# Side-chain changes in an antibody Fv modelled against an SRPBCC family protein

The starting design is an antibody Fv, a paired heavy-chain and light-chain variable domain, modelled mainly against the β-strands of an SRPBCC family protein from Actinomycetes. All structures and outcomes described here are computed, and none has been checked by experiment.

Target sequence: MRIAAASTIDLPAREAWSLLTDWERQGAWMPATTVTAQETGDAGDADGRIEARTGIGPLTFRDPMLVTVWQPPRRCEVWHAGRIVRGPGAFTVEPTGPRQCRVTWQEDLDPPFGRIGRITLKVARPLARLGLWIALRRFNRYATRIRRGGR

Starting design: VH: EVQLVESGGGLVQPGGSLRLSCAASGFDIDDYKMHWVRQAPGKGLEWVASIEELFEVTSYADSVKGRFTISADTSKNTAYLQMNSLRAEDTAVYYCARVDDESVRIGKYDYIRAADYWGQGTLVTVSS VL: DIQMTQSPSSLSASVGDRVTITCRASQSIDNELAWYQQKPGKAPKLLIYSASTLQSGVPSRFSGSRSGTDFTLTISSLQPEDFATYYCQQNYMIPYTFGQGTKVEIK

This is the structural model for those sequences.
Amino acid sequence: MRIAAASTIDLPAREAWSLLTDWERQGAWMPATTVTAQETGDAGDADGRIEARTGIGPLTFRDPMLVTVWQPPRRCEVWHAGRIVRGPGAFTVEPTGPRQCRVTWQEDLDPPFGRIGRITLKVARPLARLGLWIALRRFNRYATRIRRGGR
Amino acid sequence: EVQLVESGGGLVQPGGSLRLSCAASGFDIDDYKMHWVRQAPGKGLEWVASIEELFEVTSYADSVKGRFTISADTSKNTAYLQMNSLRAEDTAVYYCARVDDESVRIGKYDYIRAADYWGQGTLVTVSS
Amino acid sequence: DIQMTQSPSSLSASVGDRVTITCRASQSIDNELAWYQQKPGKAPKLLIYSASTLQSGVPSRFSGSRSGTDFTLTISSLQPEDFATYYCQQNYMIPYTFGQGTKVEIK
Repeated sequence: MRIAAASTIDLPAREAWSLLTDWERQGAWMPATTVTAQETGDAGDADGRIEARTGIGPLTFRDPMLVTVWQPPRRCEVWHAGRIVRGPGAFTVEPTGPRQCRVTWQEDLDPPFGRIGRITLKVARPLARLGLWIALRRFNRYATRIRRGGR
Repeated sequence: EVQLVESGGGLVQPGGSLRLSCAASGFDIDDYKMHWVRQAPGKGLEWVASIEELFEVTSYADSVKGRFTISADTSKNTAYLQMNSLRAEDTAVYYCARVDDESVRIGKYDYIRAADYWGQGTLVTVSS
Repeated sequence: DIQMTQSPSSLSASVGDRVTITCRASQSIDNELAWYQQKPGKAPKLLIYSASTLQSGVPSRFSGSRSGTDFTLTISSLQPEDFATYYCQQNYMIPYTFGQGTKVEIK
């Protein structure tokens, strides 16, 4: 199931990219989210590994990700390798002016739990799109605050 | 086989309106960025508008902003350019084009980011 | 807006000649530049994307290169079918501007 959103970010593209890819600071604009990042350690074939944990206490969802495409300052793709969240995801940053860019975010996730999951995802798709858009709007507020108040 | 076929061009008076269509086959338009590009007689190419239907995002050249509207109907696999308040300087051949853009396509490592397929064009003449 | 300055505006050359067309961006566009060929009465055809990558089905006599904000299209051995107008376009950011074109005439 494909879920996609885009939003204008009030920063130059390279600054927005730098803040978006600061994985461990994602929790500053995504509440109840903690992100850990590490490299695999393989020279020449090193892939980034990212794990997001979203939730409160025992209601925490793990979202382990492998970085499958890394093309700074424009594009990052990941593969979600969790039990619940699985499939490719991507974001891009496109400059739209000297102090402005557009960020896109998309996910193409496998339905969890087979046929039942497919039906549930289709019904929830508009809400998931809204959720991605809200996250991008929260990112814009966070990014603007960092620019204004320092890092 | 990928094909793009423009239609809807013709003669229109200044201040008039016209709707162009771009029928696509061989691919789904919501998997690509679509452009309208125009060429005035004896002149160069000018980008006019773009749509990324996946994100519901449109963009316009300043020369047409507020007068032209790009849209798409995925059930008909067709893009449209609604042109209002037409002026003499809008006289041109209008092409639609497909772009394999990294923002829209996923799971691919080498994106073209350029217009790889074009229609034949449709002529719009704005004249009294 | 990013201006694309293309030169020359026209040229004449003989079959077999090496032809070079240049395009300069008014600011950095990374490698986000495409080259198109347009024959009279026809739609443009993509030749080169990402500054130097040859589109599938395009003859290997066409090549592209980049040096900073200067981009070059080269035809290593001009053929009669290469009579056309050539355009560069930046794909870095909106508006996606074209150069003014270079008309190549065969002597």

Residues are numbered sequentially along each chain, without an antibody numbering scheme. Heavy-chain CDR-H2 lies over target Arg2, Ala4, Ala5, Ala6, Arg102 and Thr104. The long CDR-H3 loop spreads across target Arg74, Arg75, Glu77, Pro88 to Ala90 and Gln106, using both side chains and backbone. Light-chain CDR-L3 meets target Glu94 and Pro95. Each variant is built on, and compared with, the best design so far, called the working design.

## 1. Heavy-chain V104G

The V104G change in CDR-H3 is flagged as a predicted affinity gain. Heavy-chain Val104 engages the target through backbone hydrogen bonds to Arg2 and Gln106, and glycine keeps the bond to Arg2. Nearby, heavy-chain Ile106 gains packing against target Glu77, while heavy-chain Ser103 loses its contacts with target Thr92 and Gln106.

These mixed shifts do not account for the gain by themselves. Glycine allows backbone angles that β-branched valine resists, so the loop may settle more comfortably. V104G enters the working design.

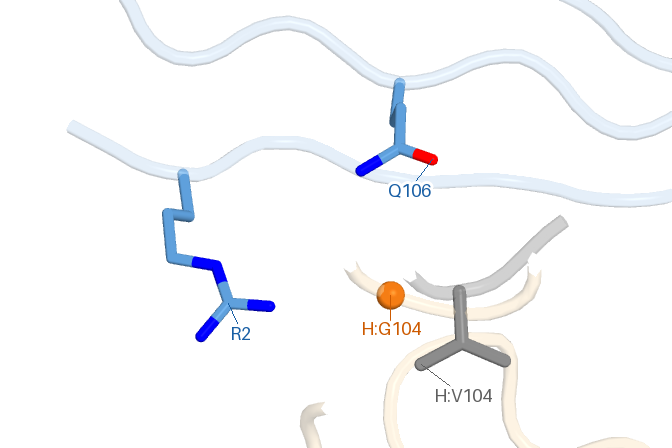
Heavy-chain V104G beside target Arg2 and Gln106, with the old side chain in gray, the new one in orange and target residues in blue. These views use one predicted model apiece and draw its polar contacts as dashes; the text goes by what most predictions agree on, which may be fewer bonds.

## 2. Heavy-chain L54F

For the L54F variant, predicted affinity stays about level with that of the working design. Heavy-chain Leu54, in CDR-H2, rests against target Arg2 and Ala4. Phenylalanine preserves this packing and also reaches target Gln106.

The alanine methyl group and the aliphatic stretch of arginine offer a nonpolar surface that apparently suits either residue. The extra reach brings no evident benefit, and Leu54 stays.

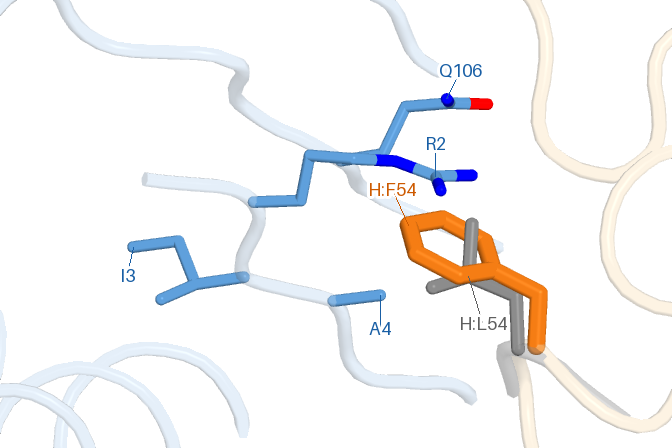
Heavy-chain L54F with target Arg2, Ile3, Ala4 and Gln106.

## 3. Light-chain I94V

Our calculations indicate that I94V is roughly neutral toward complex formation. Light-chain Ile94, in CDR-L3, only grazes target Pro95, and the shorter valine makes no consistent contact with the target. So marginal a contact probably contributes little, and the change is not adopted.

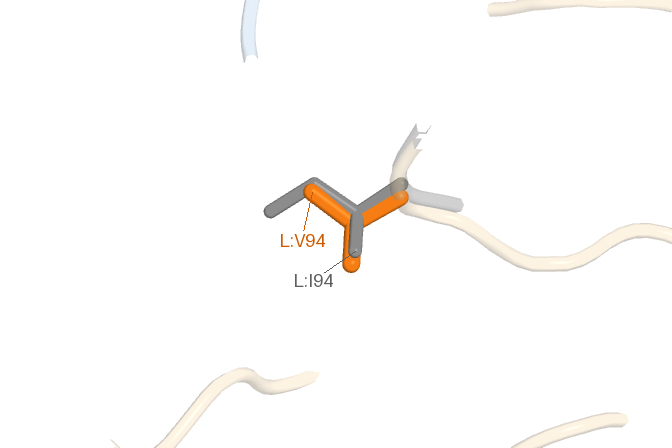
Heavy on neither chain's surroundings, this close-up shows light-chain I94V, with no target residue near enough to be drawn.

## 4. Light-chain Y92V

Carrying Y92V, the binder is expected to attach much less firmly. Light-chain Tyr92, also in CDR-L3, packs against target Pro95, whereas valine merely brushes target Glu94 and Pro95. The neighbouring light-chain Met93 loses its own packing against the proline.

Aromatic rings pair well with the ring of proline. The size of the loss suggests that valine is too short to replace this pairing and that the adjacent contact depends on it. Tyr92 is retained.

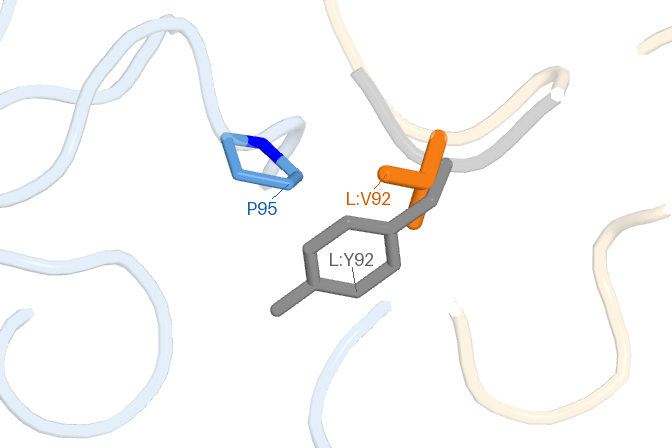
Light-chain Y92V next to target Pro95.

## 5. Light-chain Y96I

The Y96I change is flagged as a predicted loss of affinity. Light-chain Tyr96 hydrogen-bonds to target Glu94 from CDR-L3. Isoleucine has no side-chain donor and forms no lasting contact with the target.

The likely cost is that the glutamate carboxylate loses a polar partner, although the change also removes an aromatic ring. The working design keeps Tyr96.

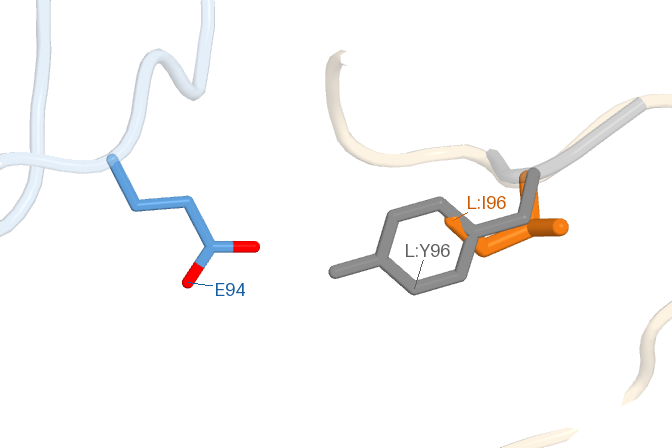
Light-chain Y96I next to target Glu94.

## 6. Heavy-chain L54Y

For the L54Y variant, computed affinity falls relative to the working design. Tyrosine keeps the packing of heavy-chain Leu54 against target Arg2 and Ala4 and adds target Gln106, just as phenylalanine does.

The contacts therefore do not explain why the two aromatic residues fare differently. One possibility is that the hydroxyl gives up water without finding a good hydrogen-bonding partner. The change is set aside.

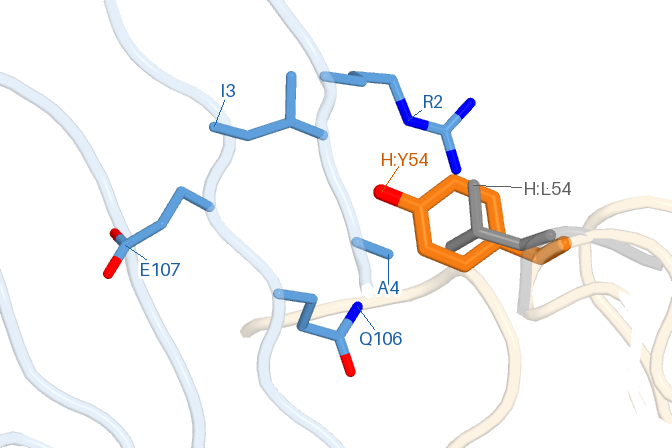
Heavy-chain L54Y with target Arg2, Ile3, Ala4, Gln106 and Glu107.

## 7. Heavy-chain Y109G

Our calculations indicate that Y109G makes little difference to complex formation. Heavy-chain Tyr109, in CDR-H3, packs against target Val69 in the starting design, but in the current working design it only skims target Gln71. Glycine has no persistent contact with the target.

A large ring can evidently be removed at little cost when it is so loosely engaged. With no gain either, Tyr109 remains.

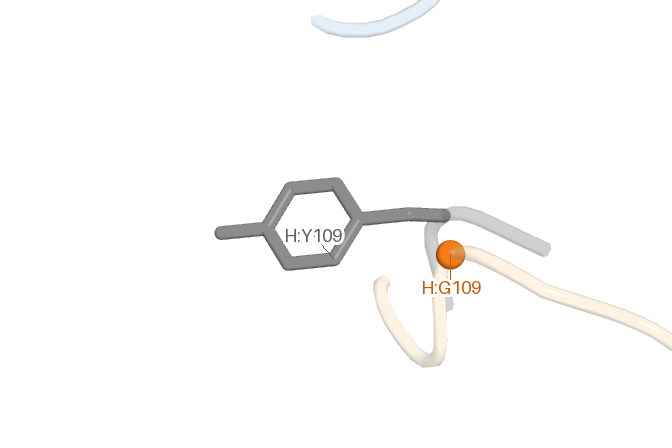
Heavy-chain Y109G, with no target residue within drawing range.

## 8. Heavy-chain L54S

Carrying L54S, the binder is predicted to hold the target far more weakly. The packing of heavy-chain Leu54 against target Arg2 and Ala4 gives way to glancing contacts with those residues and Arg129. New packing between heavy-chain Ile106 and target Glu107 does not compensate.

Serine is small and polar, and probably leaves this nonpolar patch poorly covered. Together, the variants at position 54 suggest a need for hydrophobic bulk without a hydroxyl. Leu54 is kept.

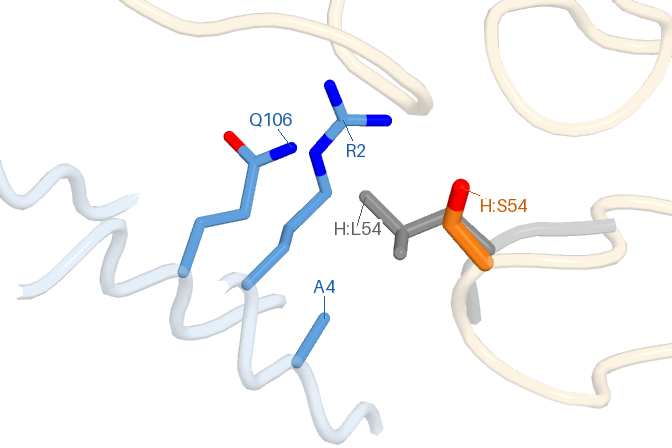
Heavy-chain L54S with target Arg2, Ala4 and Gln106.

## 9. Heavy-chain F55I

The F55I change is flagged as a predicted drop in affinity. Heavy-chain Phe55, in CDR-H2, covers target Ala4, Ala5, Thr104 and Gln106, while isoleucine reaches only Ala4 and Thr104.

The effects spread beyond this position. Heavy-chain Leu54 loses its packing on target Ala4, heavy-chain Lys33 its salt bridge to target Glu94, and heavy-chain Arg105 its backbone hydrogen bond to target Arg75. In exchange, heavy-chain Glu102 gains a backbone hydrogen bond to target Gln106, and heavy-chain Ile106 packs against target Asp108.

A broad, flat ring seems to fit over these small strand residues better than a branched side chain, and may help seat the surrounding loops. Phe55 stays.

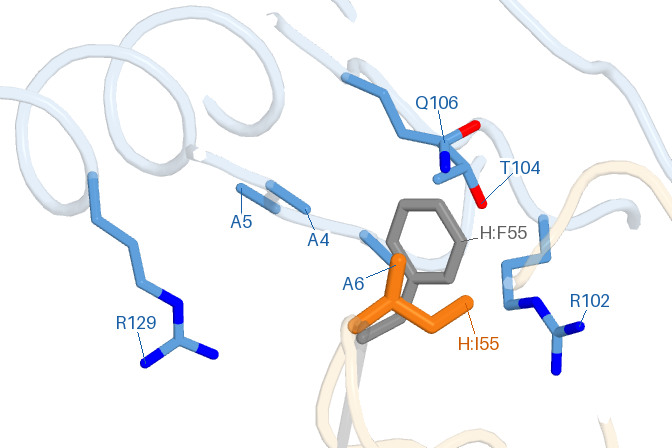
Heavy-chain F55I with target Ala4, Ala5, Ala6, Arg102, Thr104, Gln106 and Arg129.

## 10. Heavy-chain R113Y

For the R113Y variant, predicted affinity falls sharply. Heavy-chain Arg113, in CDR-H3, packs against target Arg74, bringing like charges together. Tyrosine keeps the packing without the charge. Light-chain Glu32 also gains a salt bridge to target Arg74, and heavy-chain Glu102 gains packing against target Thr92.

These changes look favorable, so the contacts leave the loss unexplained. Arg113 may support the shape of its own loop, but that is conjecture. The arginine is retained.

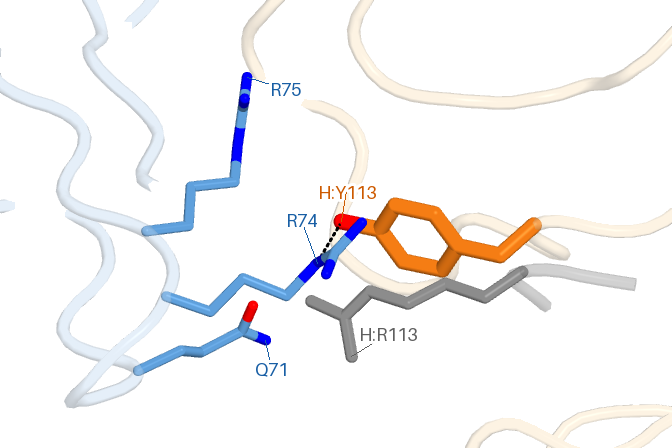
Heavy-chain R113Y with target Gln71, Arg74 and Arg75.

## 11. Heavy-chain E102P

Our calculations indicate that E102P neither clearly favors nor disfavors complex formation. Heavy-chain Glu102, in CDR-H3, forms a salt bridge with target Arg74 and meets target Arg75 through packing and a backbone hydrogen bond. Proline preserves the Arg75 contacts but gives up the salt bridge.

Target Arg74 instead gains a salt bridge with light-chain Glu32 and a hydrogen bond to the backbone of light-chain Tyr92. This exchange of partners may explain why the acidic side chain is dispensable. The variant is not carried forward.

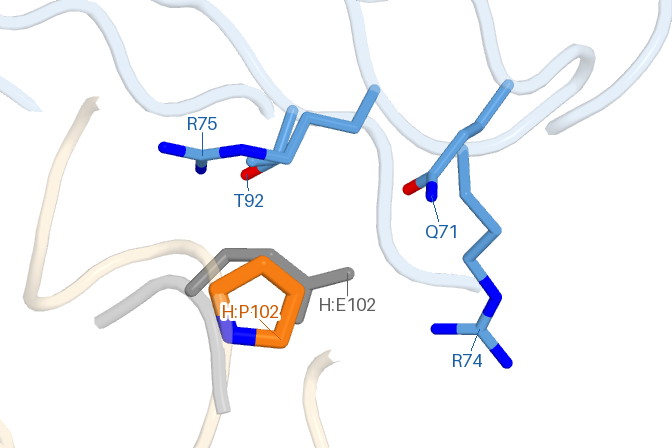
Heavy-chain E102P with target Gln71, Arg74, Arg75 and Thr92.

## 12. Light-chain Y92F

Carrying Y92F, the binder is expected to attach about as firmly as before. Phenylalanine packs against target Pro95 just as light-chain Tyr92 does. Set beside the large loss with valine, this suggests that the ring provides the useful contact and the hydroxyl adds little. The working design is unchanged.

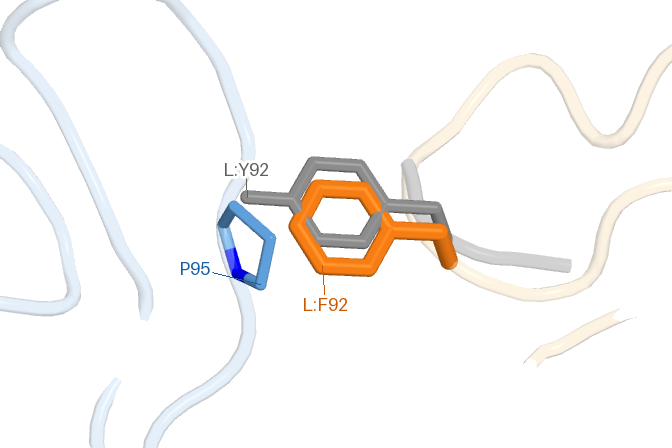
Light-chain Y92F next to target Pro95.

## 13. Heavy-chain E102G

The E102G change is flagged as a predicted rise in affinity. Glycine gives up the salt bridge from heavy-chain Glu102 to target Arg74 and the packing against target Arg75. It keeps the backbone hydrogen bond to Arg75 and adds one to target Gln106. Light-chain Glu32 and the backbone of light-chain Tyr92 again engage target Arg74.

Those light-chain contacts also appear with proline, so they alone cannot explain the gain. Unlike proline, glycine is flexible and retains a backbone NH, which may let the loop pair more closely with the target's strands. E102G joins the working design.

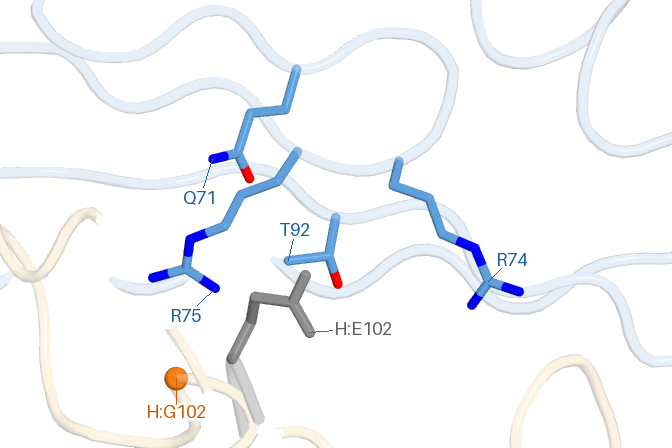
Heavy-chain E102G with target Gln71, Arg74, Arg75 and Thr92.

## 14. Heavy-chain E56D

For the E56D variant, modelled affinity is essentially level with that of the working design. Heavy-chain Glu56, in CDR-H2, forms a salt bridge with Arg129 on a target helix. Aspartate, shorter by a methylene group, makes only slight contact with it, while heavy-chain Leu54 gains packing against target Gln106.

Either the salt bridge contributes little or the new packing offsets its loss. Glu56 is kept.

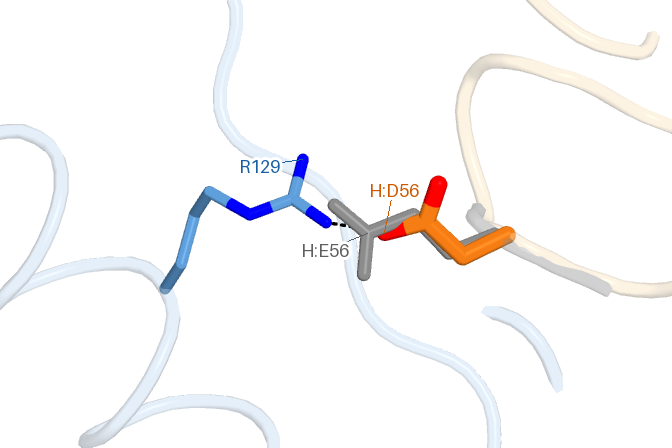
Heavy-chain E56D next to target Arg129.

## The resulting design and what the target favors

The best design overall carries heavy-chain E102G/V104G and is predicted to bind much better than the starting design. Confidence in its modelled interface is moderate.

Final design: VH: EVQLVESGGGLVQPGGSLRLSCAASGFDIDDYKMHWVRQAPGKGLEWVASIEELFEVTSYADSVKGRFTISADTSKNTAYLQMNSLRAEDTAVYYCARVDDGSGRIGKYDYIRAADYWGQGTLVTVSS VL: DIQMTQSPSSLSASVGDRVTITCRASQSIDNELAWYQQKPGKAPKLLIYSASTLQSGVPSRFSGSRSGTDFTLTISSLQPEDFATYYCQQNYMIPYTFGQGTKVEIK

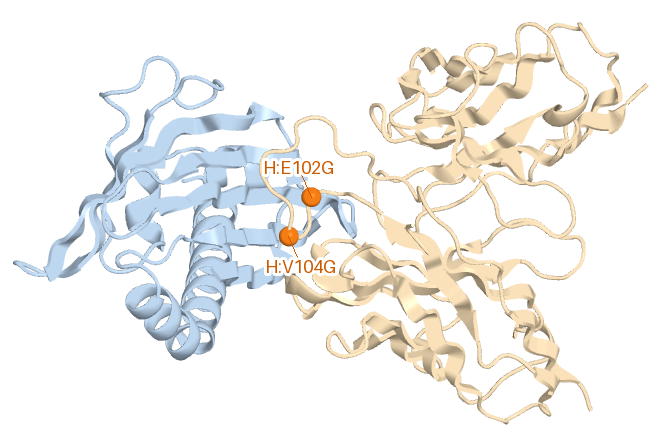
The whole final complex, with the target in pale blue, the binder in pale orange and the changed positions, heavy-chain E102G/V104G, as orange spheres.

The predictions favor a CDR-H3 that approaches the target's strands with its backbone. In the final model, heavy-chain Gly102 hydrogen-bonds to target Arg75 and Gln106, and heavy-chain Gly104 to target Arg2 and Gln106. Heavy-chain Ile106 packs around target Pro88 to Ala90 and heavy-chain Tyr111 hydrogen-bonds to target Arg75 and Glu77, although neither position is varied here.

Around this loop, the models favor leucine or phenylalanine at heavy-chain 54 and phenylalanine at heavy-chain 55, covering the region around target Ala4. They also favor an aromatic ring at light-chain 92 against target Pro95, and tyrosine at light-chain 96 as a donor to target Glu94. Light-chain 94 and heavy-chain 56 and 109 tolerate the smaller residues tried, though Tyr109 engages target Thr68, Val69 and Gln71 in the final model.

The predictions argue against serine or tyrosine at heavy-chain 54, and against replacing the aromatic rings at heavy-chain 55 or light-chain 92 and 96 with branched aliphatic side chains. They also caution against judging by charge pairs alone: heavy-chain 102 does better as glycine despite losing a salt bridge, while heavy-chain Arg113 does far better than tyrosine despite lying beside target Arg74.